# Building a nanobody against a MoaD/ThiS family protein, one candidate at a time

Our target is a MoaD/ThiS family protein from Candidatus Cloacimonadota.

Target sequence: MNNRIFKAQRIVITYDRTLQLITDRESEECVVSQNTYFFFILASVLETYPEIKKRFPPGILGFTVNGVPPDDDTLLQDGDIVHFSIPTIGNYLIEGQ

Starting nanobody, numbered sequentially along the chain: EVQLVESGGGLVQAGGSLRLSCAASGSSVSTNVVGWYRQAPGKQRVVVASISSALPPYYSNSVKGRFTISRDNAKNTVYLQMNSLKPEDTAVYYCWLLEGIREEYWGQGTQVTVSS

Predicted structure:
């Protein structure tokens, strides 16, 4: 048996109401090996939901790890909550969707 | 079934170069995050580099400017060009693919040994 028992991390990914129109879910879990970084989750979300990048200009997508803005090199830990959001200013983003 | 097969590891003197390959089957390197991790003896497995279509390639600070990740979508293969190798780069290098957000896959690893 290969030793594939890594210390698993369960990362909870949550989406605001605007992004839920694309993801069709409020949240999902990512179960990965230890030493996963925020930017992997970001890249995976954008690969999984390519409409996010198509609908929103670069720099518009907001994200936090446990409520705090991460760096690209932020190391995620078991139970971390990665939240994605689109800032809403007036009715512009709602109507443009 | 997703499989990742690494190749290109070996023994090299400091300052030398190696190119690692990761051939994927059962999933596409063009639509998923693919990367390289490494694990030195007695240490945790840590990221080296990643590539995706959604973001620019990522490199850890310890390899920036020396390593280049690339992919060939027609061959469904990801490469890690490792230049200016140092003894600290000695490790088992693992290819890693995250299919969607939920499914990760690992290769078996390839040993890279850099002699001083």
């Amino acid at each position: 048996m290969n030793n594939r028992i890594f210390k698993a991390q369960r990362i909870v990914i949550t989406y605001d109401r605007t992004l839920q129109l694309i993801t069709d879910r409020e949240s999902e879990e990512c179960v990965v090996s230890q030493n996963t970084y925020f930017f992997f989750i970001l890249a995976s979300v954008l690969e999984t939901y390519p409409e996010i990048k198509k609908r929103f200009p670069p720099g518009i997508l907001g994200f936090t790890v446990n409520g705090v803005p991460p760096d690209d090199d932020t190391l995620l830990q078991d139970g971390d909550i990665v939240h994605f959001s689109i800032p809403t200013i007036g009715n512009y983003l709602i109507e443009g969707q | 079934e997703v499989q990742l097969v690494e190749s290109g590891g070996g023994l090299v003197q400091a300052g030398g170069s190696l190119r690692l390959s990761c051939a994927a089957s059962g999933s596409s390197v063009s639509t998923n995050v693919v990367g390289w991790y490494r694990q030195a003896p007695g240490k945790q497995r840590v990221v080296v580099a990643s590539i995706s279509s959604a973001l620019p390639p990522y490199y850890s600070n310890s390899v920036k400017g020396r390593f280049t990740i690339s992919r060939d979508n027609a061959k469904n293969t990801v490469y890690l060009q490792m230049n200016s190798l140092k003894p600290e780069d000695t490790a088992v290098y693992y290819c890693w693919l995250l299919e969607g957000i939920r499914e990760e896959y690992w290769g078996q690893g390839t040993q890279v040994t850099v002699s001083s």

Everything I describe, structures and outcomes alike, is computed by a prediction model rather than measured, and real binding may differ.

## S50V

The first candidate carries one mutation, S50V, in CDR2. The grip of the S50V variant on the target tightens, according to the prediction. In the parent sequence, Ser50 sits against the target's Phe40, and Val50 keeps that same neighbor. What changes is the character of the side chain: valine is more hydrophobic than serine, which probably suits an aromatic partner better. Elsewhere, the backbone of the binder's Asn32 gains a hydrogen bond to the target's Glu47, while Tyr37 loses its contact with Phe40. S50V is carried forward into the parent sequence.

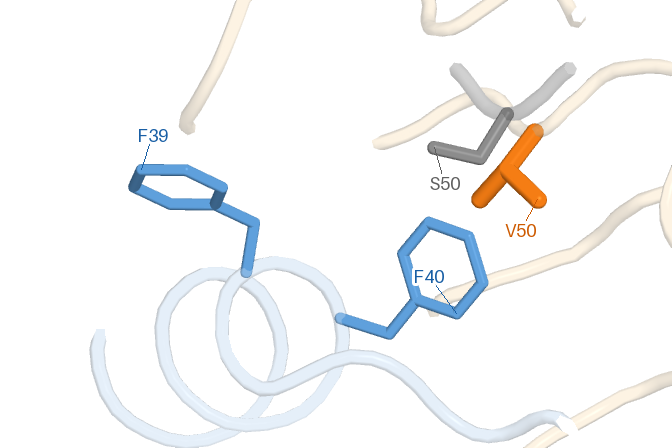
Close-up of S50V beside the target's Phe39 and Phe40, with the old side chain in gray, the new one in orange and the target's residues in blue. The close-ups each come from a single predicted structure, whose polar contacts are dashed; the discussion ignores those that don't recur across predictions.

## T31I and S53G

Here we have two mutations, T31I in CDR1 and S53G in CDR2. If the pair is tested, it should come out about level with the parent sequence. Thr31 lies only at the edge of the target's Glu47, and Ile31 does no more. Ser53 bonds to Glu47 through both its backbone and its side chain; Gly53, having no side chain, keeps only the backbone bond. So one hydrogen bond disappears without a visible predicted cost, although T31I could be masking one. The parent sequence stays as it was.

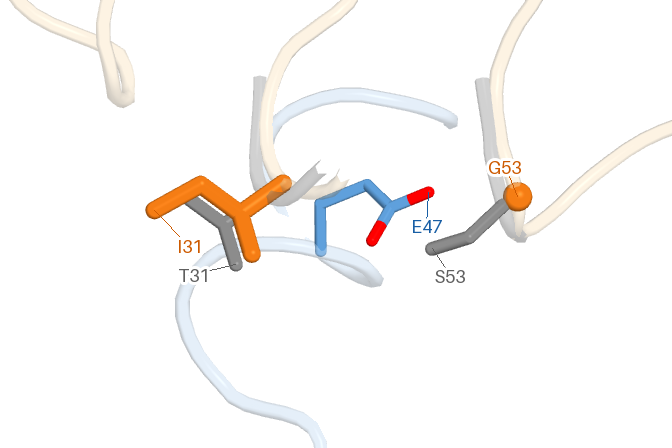
Close-up of S53G and T31I beside the target's Glu47.

## Y58N and I101V

This candidate combines Y58N in CDR2 with I101V in CDR3. Judged against the parent sequence, the pair is predicted to confer greatly diminished binding to the target. Tyr58 rests on the target's Phe40, whereas Asn58 rests on the neighboring Phe39. Val101 keeps Ile101's contacts with the target's Ile13, Glu28, Ser44 and Val45, loses Thr48, and adds a backbone hydrogen bond to Ser44. The likelier problem is placing a small polar side chain where an aromatic one met phenylalanine, but the pair doesn't let us separate the two effects. Neither mutation is kept.

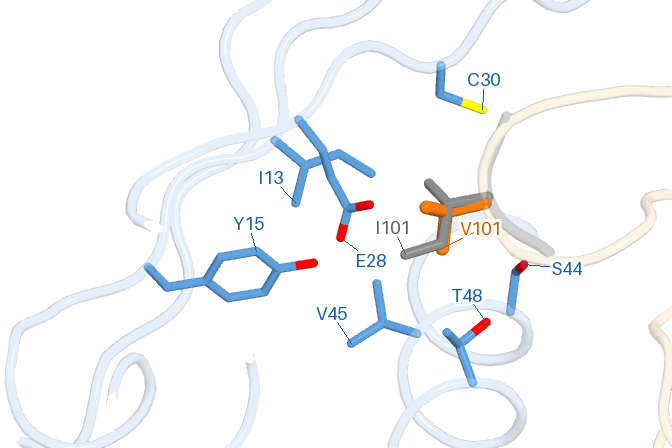
Close-up of I101V beside the target's Ile13, Tyr15, Glu28, Cys30, Ser44, Val45 and Thr48.

## S52E and L55I

Both mutations now fall in CDR2: S52E and L55I. The grip of this double variant on the target loosens severely in the prediction. In the parent sequence, Ser52 lies near the target's Ala43 and Glu47, and Leu55 rests on Leu42 and Ala43. The model can't place either new side chain with confidence, so there are no new contacts to read. One plausible reason is charge, since Glu52 brings a second negative group close to the target's Glu47. The parent sequence is unchanged.

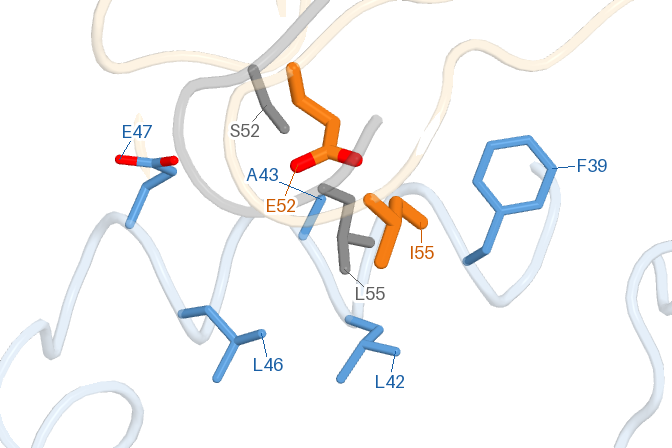
Close-up of L55I and S52E beside the target's Phe39, Leu42, Ala43, Leu46 and Glu47.

## V33Q and V50S

The next candidate has V33Q in CDR1 and V50S in CDR2, the second returning position 50 to its starting residue. If the pair is tested, it should come out behind the parent sequence. Val33 rests on the target's Ala43 and Ser44. Gln33 looks busier: its side chain bonds to Ser44 and to the backbone of Phe40, it touches Phe40, and its own backbone bonds to Glu47. Ser50 still meets Phe40. More hydrogen bonds, then, but a worse prediction, perhaps because both mutations make a hydrophobic area more polar. Neither goes forward.

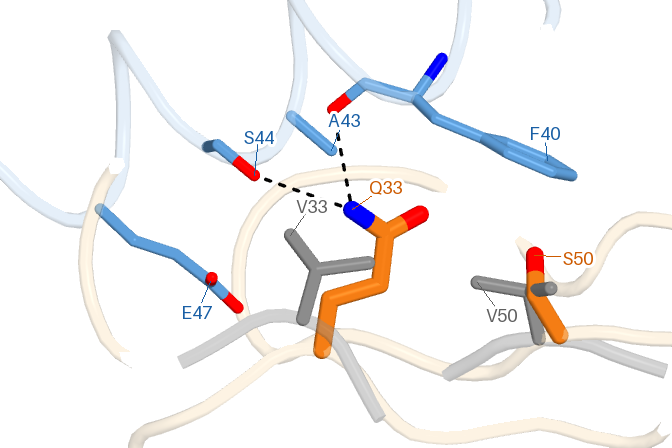
Close-up of V33Q and V50S beside the target's Phe40, Ala43, Ser44 and Glu47.

## W96H

Now a single mutation in CDR3, W96H. Judged against the parent sequence, W96H is predicted to confer much diminished binding to the target. Trp96 sits on the target's Phe40, and so does His96. The binder's Val33 and Tyr37 even pick up contacts with Phe40, while Tyr58 loses its own. Counting neighbors therefore doesn't explain the drop. Histidine is more polar than tryptophan, and that may be a poorer match for phenylalanine. Trp96 stays.

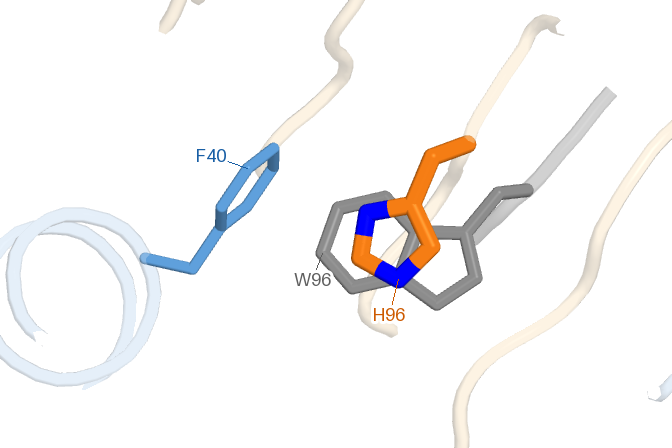
Close-up of W96H beside the target's Phe40.

## R102H and E104I

Two charged CDR3 residues change together here, through R102H and E104I. The grip of the variant on the target loosens dramatically, the model predicts. In the parent sequence, Arg102 forms a salt bridge with the target's Glu28, despite having the like-charged Arg25 nearby. Glu104 touches Val32 and Ser33 and hydrogen-bonds to Ser33. Neither replacement is placed with confidence. Isoleucine's side chain can't form hydrogen bonds, so losing those at Ser33 is a reasonable suspect, but R102H may share the blame. The parent sequence stands.

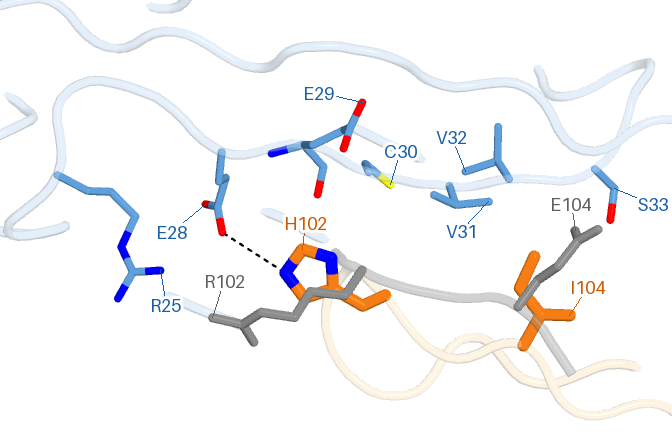
Close-up of E104I and R102H beside the target's Arg25, Glu28, Glu29, Cys30, Val31, Val32 and Ser33.

## L55I

This candidate tests L55I by itself. If L55I is tested, it should come out roughly level with the parent sequence. Leu55 rests on the target's Leu42 and Ala43; Ile55 rests on Phe39 and Ala43. The two side chains are alike in size and both hydrophobic, which probably explains the small difference. It also sheds light on the earlier S52E and L55I pair: that large predicted loss more likely comes from S52E, or from the combination, than from L55I alone. Leu55 remains in the parent sequence.

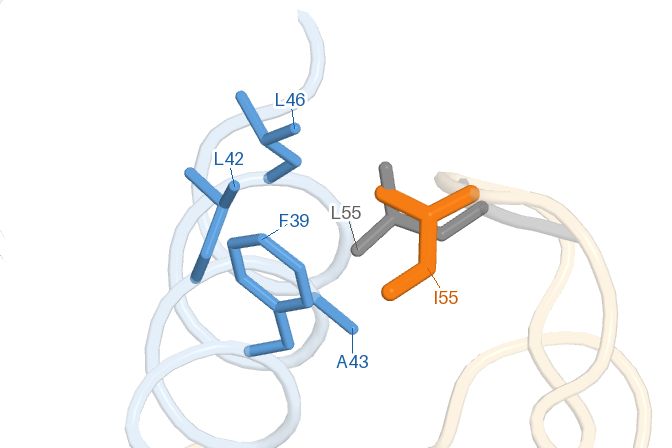
Close-up of L55I beside the target's Phe39, Leu42, Ala43 and Leu46.

## T31N and I101P

We turn to T31N in CDR1 with I101P in CDR3. Judged against the parent sequence, the pair is predicted to confer improved binding to the target. Asn31 stays at the edge of the target's Glu47, just as Thr31 does. Ile101 touches Ile13, Glu28, Ser44, Val45 and Thr48, while Pro101 keeps only Ile13, Val45 and Thr48. Fewer contacts and a better prediction: the contacts don't explain this one, and we can't say which mutation helps. Both are carried forward.

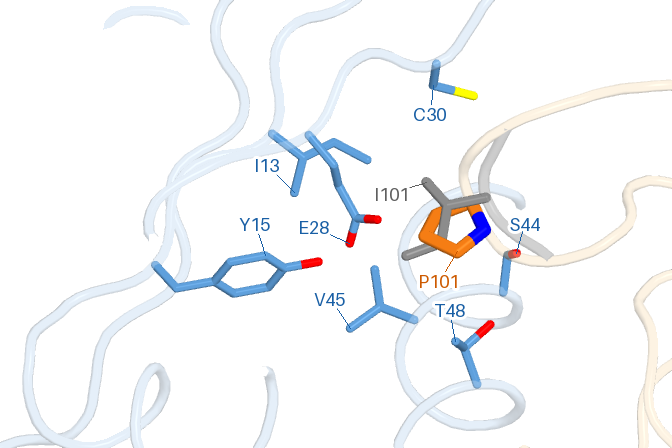
Close-up of I101P beside the target's Ile13, Tyr15, Glu28, Cys30, Ser44, Val45 and Thr48.

## W96V and E104D

Both mutations are in CDR3: W96V and E104D. The grip of this variant on the target tightens, again by prediction. Val96 still rests on the target's Phe40, as Trp96 did. Asp104 keeps its place at Val32 and Ser33 and adds a salt bridge with Arg4, plus backbone hydrogen bonds to Asn2 and Val31. The new pairing of opposite charges at Arg4 is a plausible source of the gain, though W96V may contribute. Both mutations join the parent sequence.

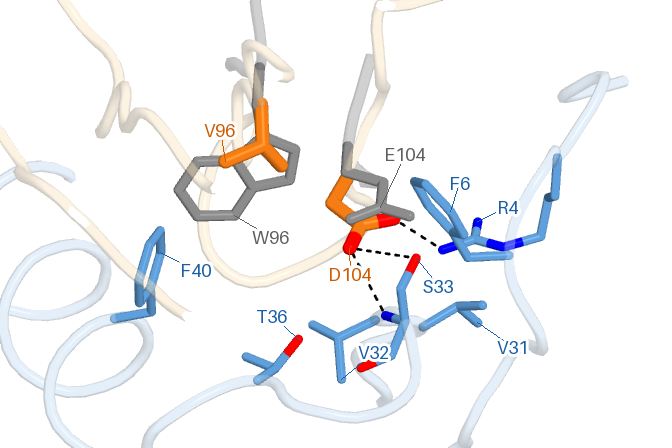
Close-up of E104D and W96V beside the target's Arg4, Phe6, Val31, Val32, Ser33, Thr36 and Phe40.

## L55F and D104E

This candidate pairs L55F in CDR2 with D104E in CDR3. If the pair is tested, it should come out far behind the parent sequence. Phe55 touches the same target residues as Leu55: Leu42, Ala43 and Leu46. Glu104 keeps Val31, Val32 and Ser33 and gains a hydrogen bond to Thr36, but loses the salt bridge with Arg4 and the bond to Asn2. The lost charge pairing may matter most, though L55F isn't cleared. The parent sequence holds.

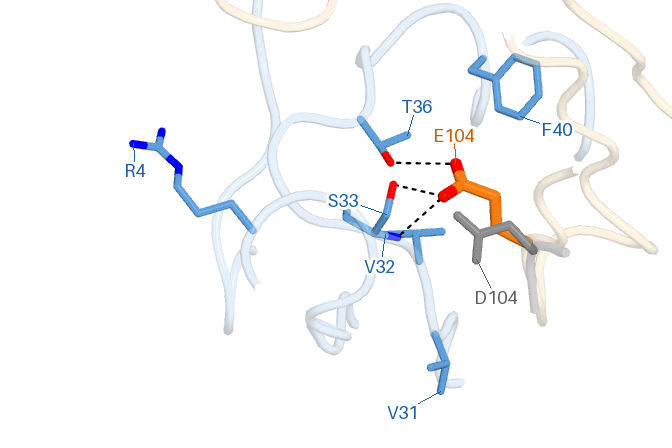
Close-up of D104E beside the target's Arg4, Val31, Val32, Ser33, Thr36 and Phe40.

## D104Y

Position 104 again, this time alone, with D104Y. Judged against the parent sequence, D104Y is predicted to confer severely diminished binding to the target. Asp104 bonds with the target's Asn2, Arg4, Val31 and Ser33, and the model has no confident placement for Tyr104. Tyrosine is much larger and lacks aspartate's negative charge, so it can't replace the salt bridge with Arg4. With only one mutation, the predicted loss belongs to this position. Asp104 stays.

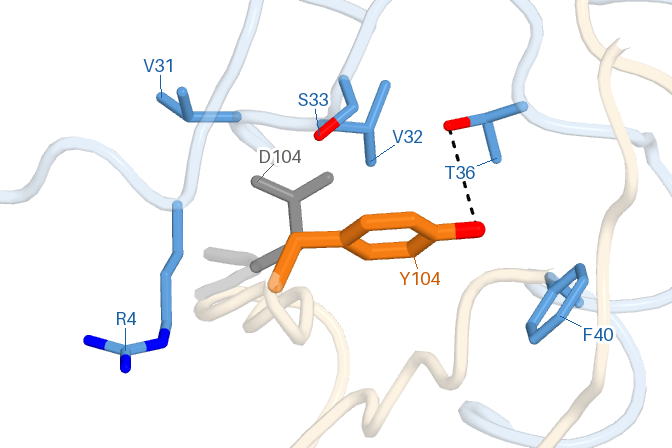
Close-up of D104Y beside the target's Arg4, Val31, Val32, Ser33, Thr36 and Phe40.

## N32G and L98Q

Here N32G in CDR1 meets L98Q in CDR3. The grip of the variant on the target loosens in the prediction. Asn32 bonds to the target's Glu47 through its backbone, and Gly32 keeps that bond. Leu98 rests on Phe40 and Ser44, while Gln98 makes only loose contact in that area. The binder's Glu103 also loses its salt bridge with Arg4. Polar glutamine is probably a weaker partner for Phe40, but the two mutations aren't separated. Neither is kept.

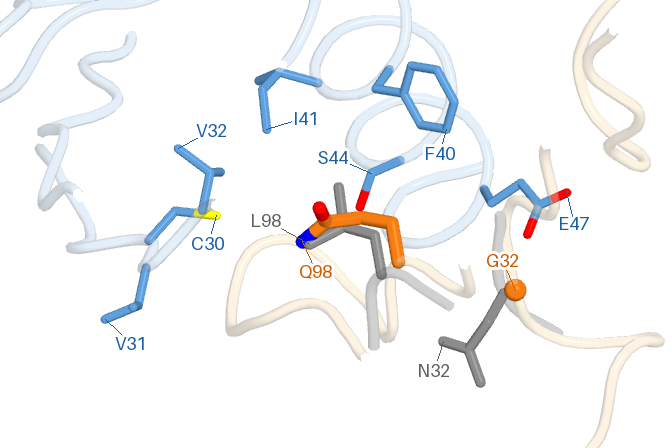
Close-up of L98Q and N32G beside the target's Cys30, Val31, Val32, Phe40, Ile41, Ser44 and Glu47.

## P101V and D104E

Two CDR3 mutations come together, P101V and D104E. If the pair is tested, it should come out far behind the parent sequence. Pro101 touches the target's Ile13 and Thr48; Val101 touches Ile13, Glu28, Ser44 and Val45, so it gains neighbors. Glu104 keeps Val32 and Ser33 but loses its links to Asn2, Arg4 and Val31. As with the earlier D104E pair, the missing salt bridge with Arg4 is a likely factor, and P101V's share is unknown. The parent sequence is unchanged.

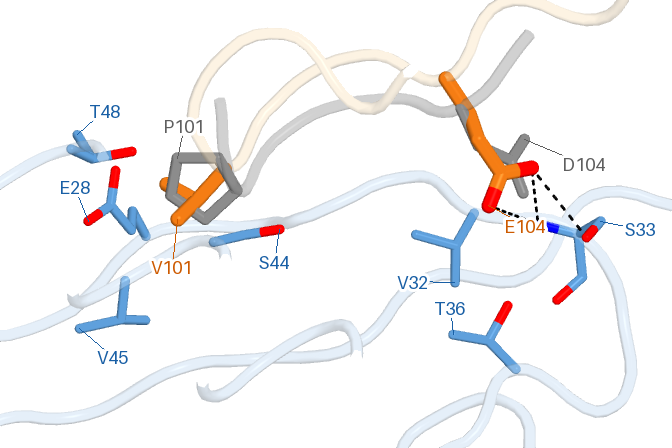
Close-up of D104E and P101V beside the target's Glu28, Val32, Ser33, Thr36, Ser44, Val45 and Thr48.

## V33L and L55G

This candidate joins V33L in CDR1 to L55G in CDR2. Judged against the parent sequence, the pair is predicted to confer much diminished binding to the target. Leu33 touches the same target residues as Val33: Phe40, Ala43 and Ser44. Gly55 has no side chain and gives up Leu42, Ala43 and Leu46, ending merely near Lys53. That lost hydrophobic contact is the likelier cause, though V33L could add to it. Val33 and Leu55 stay.

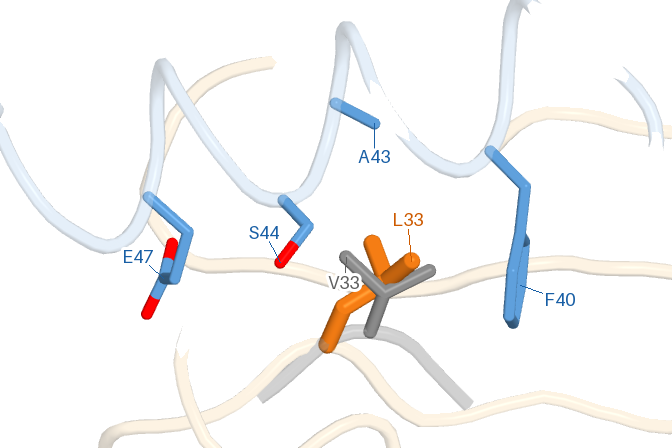
Close-up of V33L beside the target's Phe40, Ala43, Ser44 and Glu47.

## P101Y and D104Y

Two tyrosines enter CDR3, through P101Y and D104Y. The grip of the variant on the target loosens drastically, by prediction. Pro101's contacts with the target's Ile13 and Thr48, and Asp104's bonds around Arg4 and Ser33, give way to side chains the model can't place confidently. D104Y alone already predicts a large loss, so this pair tells us little about P101Y. The parent sequence stays as it was.

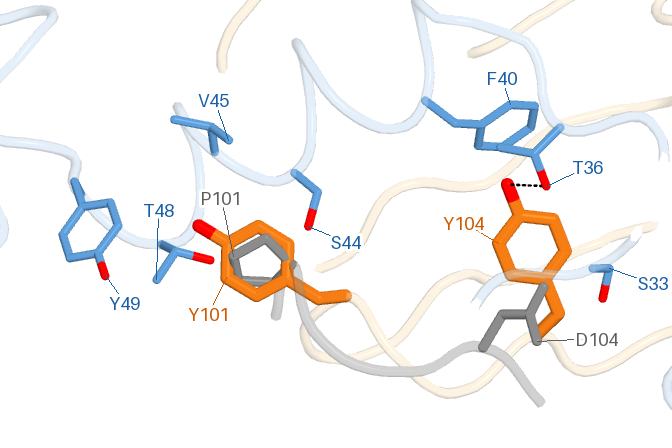
Close-up of P101Y and D104Y beside the target's Ser33, Thr36, Phe40, Ser44, Val45, Thr48 and Tyr49.

## The design we end with

The best candidate overall carries T31N, S50V, W96V, I101P and E104D, and is predicted to bind far better than the starting nanobody.

Final sequence: EVQLVESGGGLVQAGGSLRLSCAASGSSVSNNVVGWYRQAPGKQRVVVAVISSALPPYYSNSVKGRFTISRDNAKNTVYLQMNSLKPEDTAVYYCVLLEGPREDYWGQGTQVTVSS

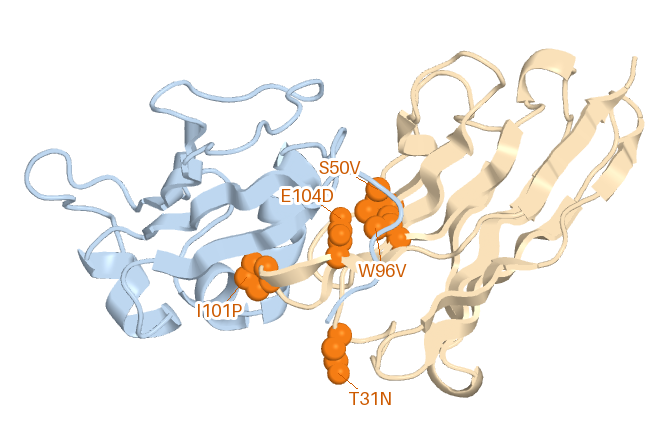
The whole final complex, with the target in pale blue, the binder in pale orange and the side chains that differ from the start as orange spheres.

## What this target wants from a binder

The predictions favor hydrophobic side chains around the target's Phe40. Val50 over serine is the clearest case. At position 96, valine arrives in a winning pair and histidine alone does badly. Leu98 and Tyr58 look worth keeping, though their replacements were tested only in pairs. At 55, leucine and isoleucine look interchangeable; avoid glycine, with some doubt.

Near the target's Arg4 and Ser33, the predictions favor aspartate at 104. Tyrosine there is costly by itself, and glutamate and isoleucine appear only in losing pairs when introduced. Proline at 101 is favored less certainly, since it came with T31N.

Near the target's Glu47, avoid adding negative charge at position 52. Position 31 seems tolerant.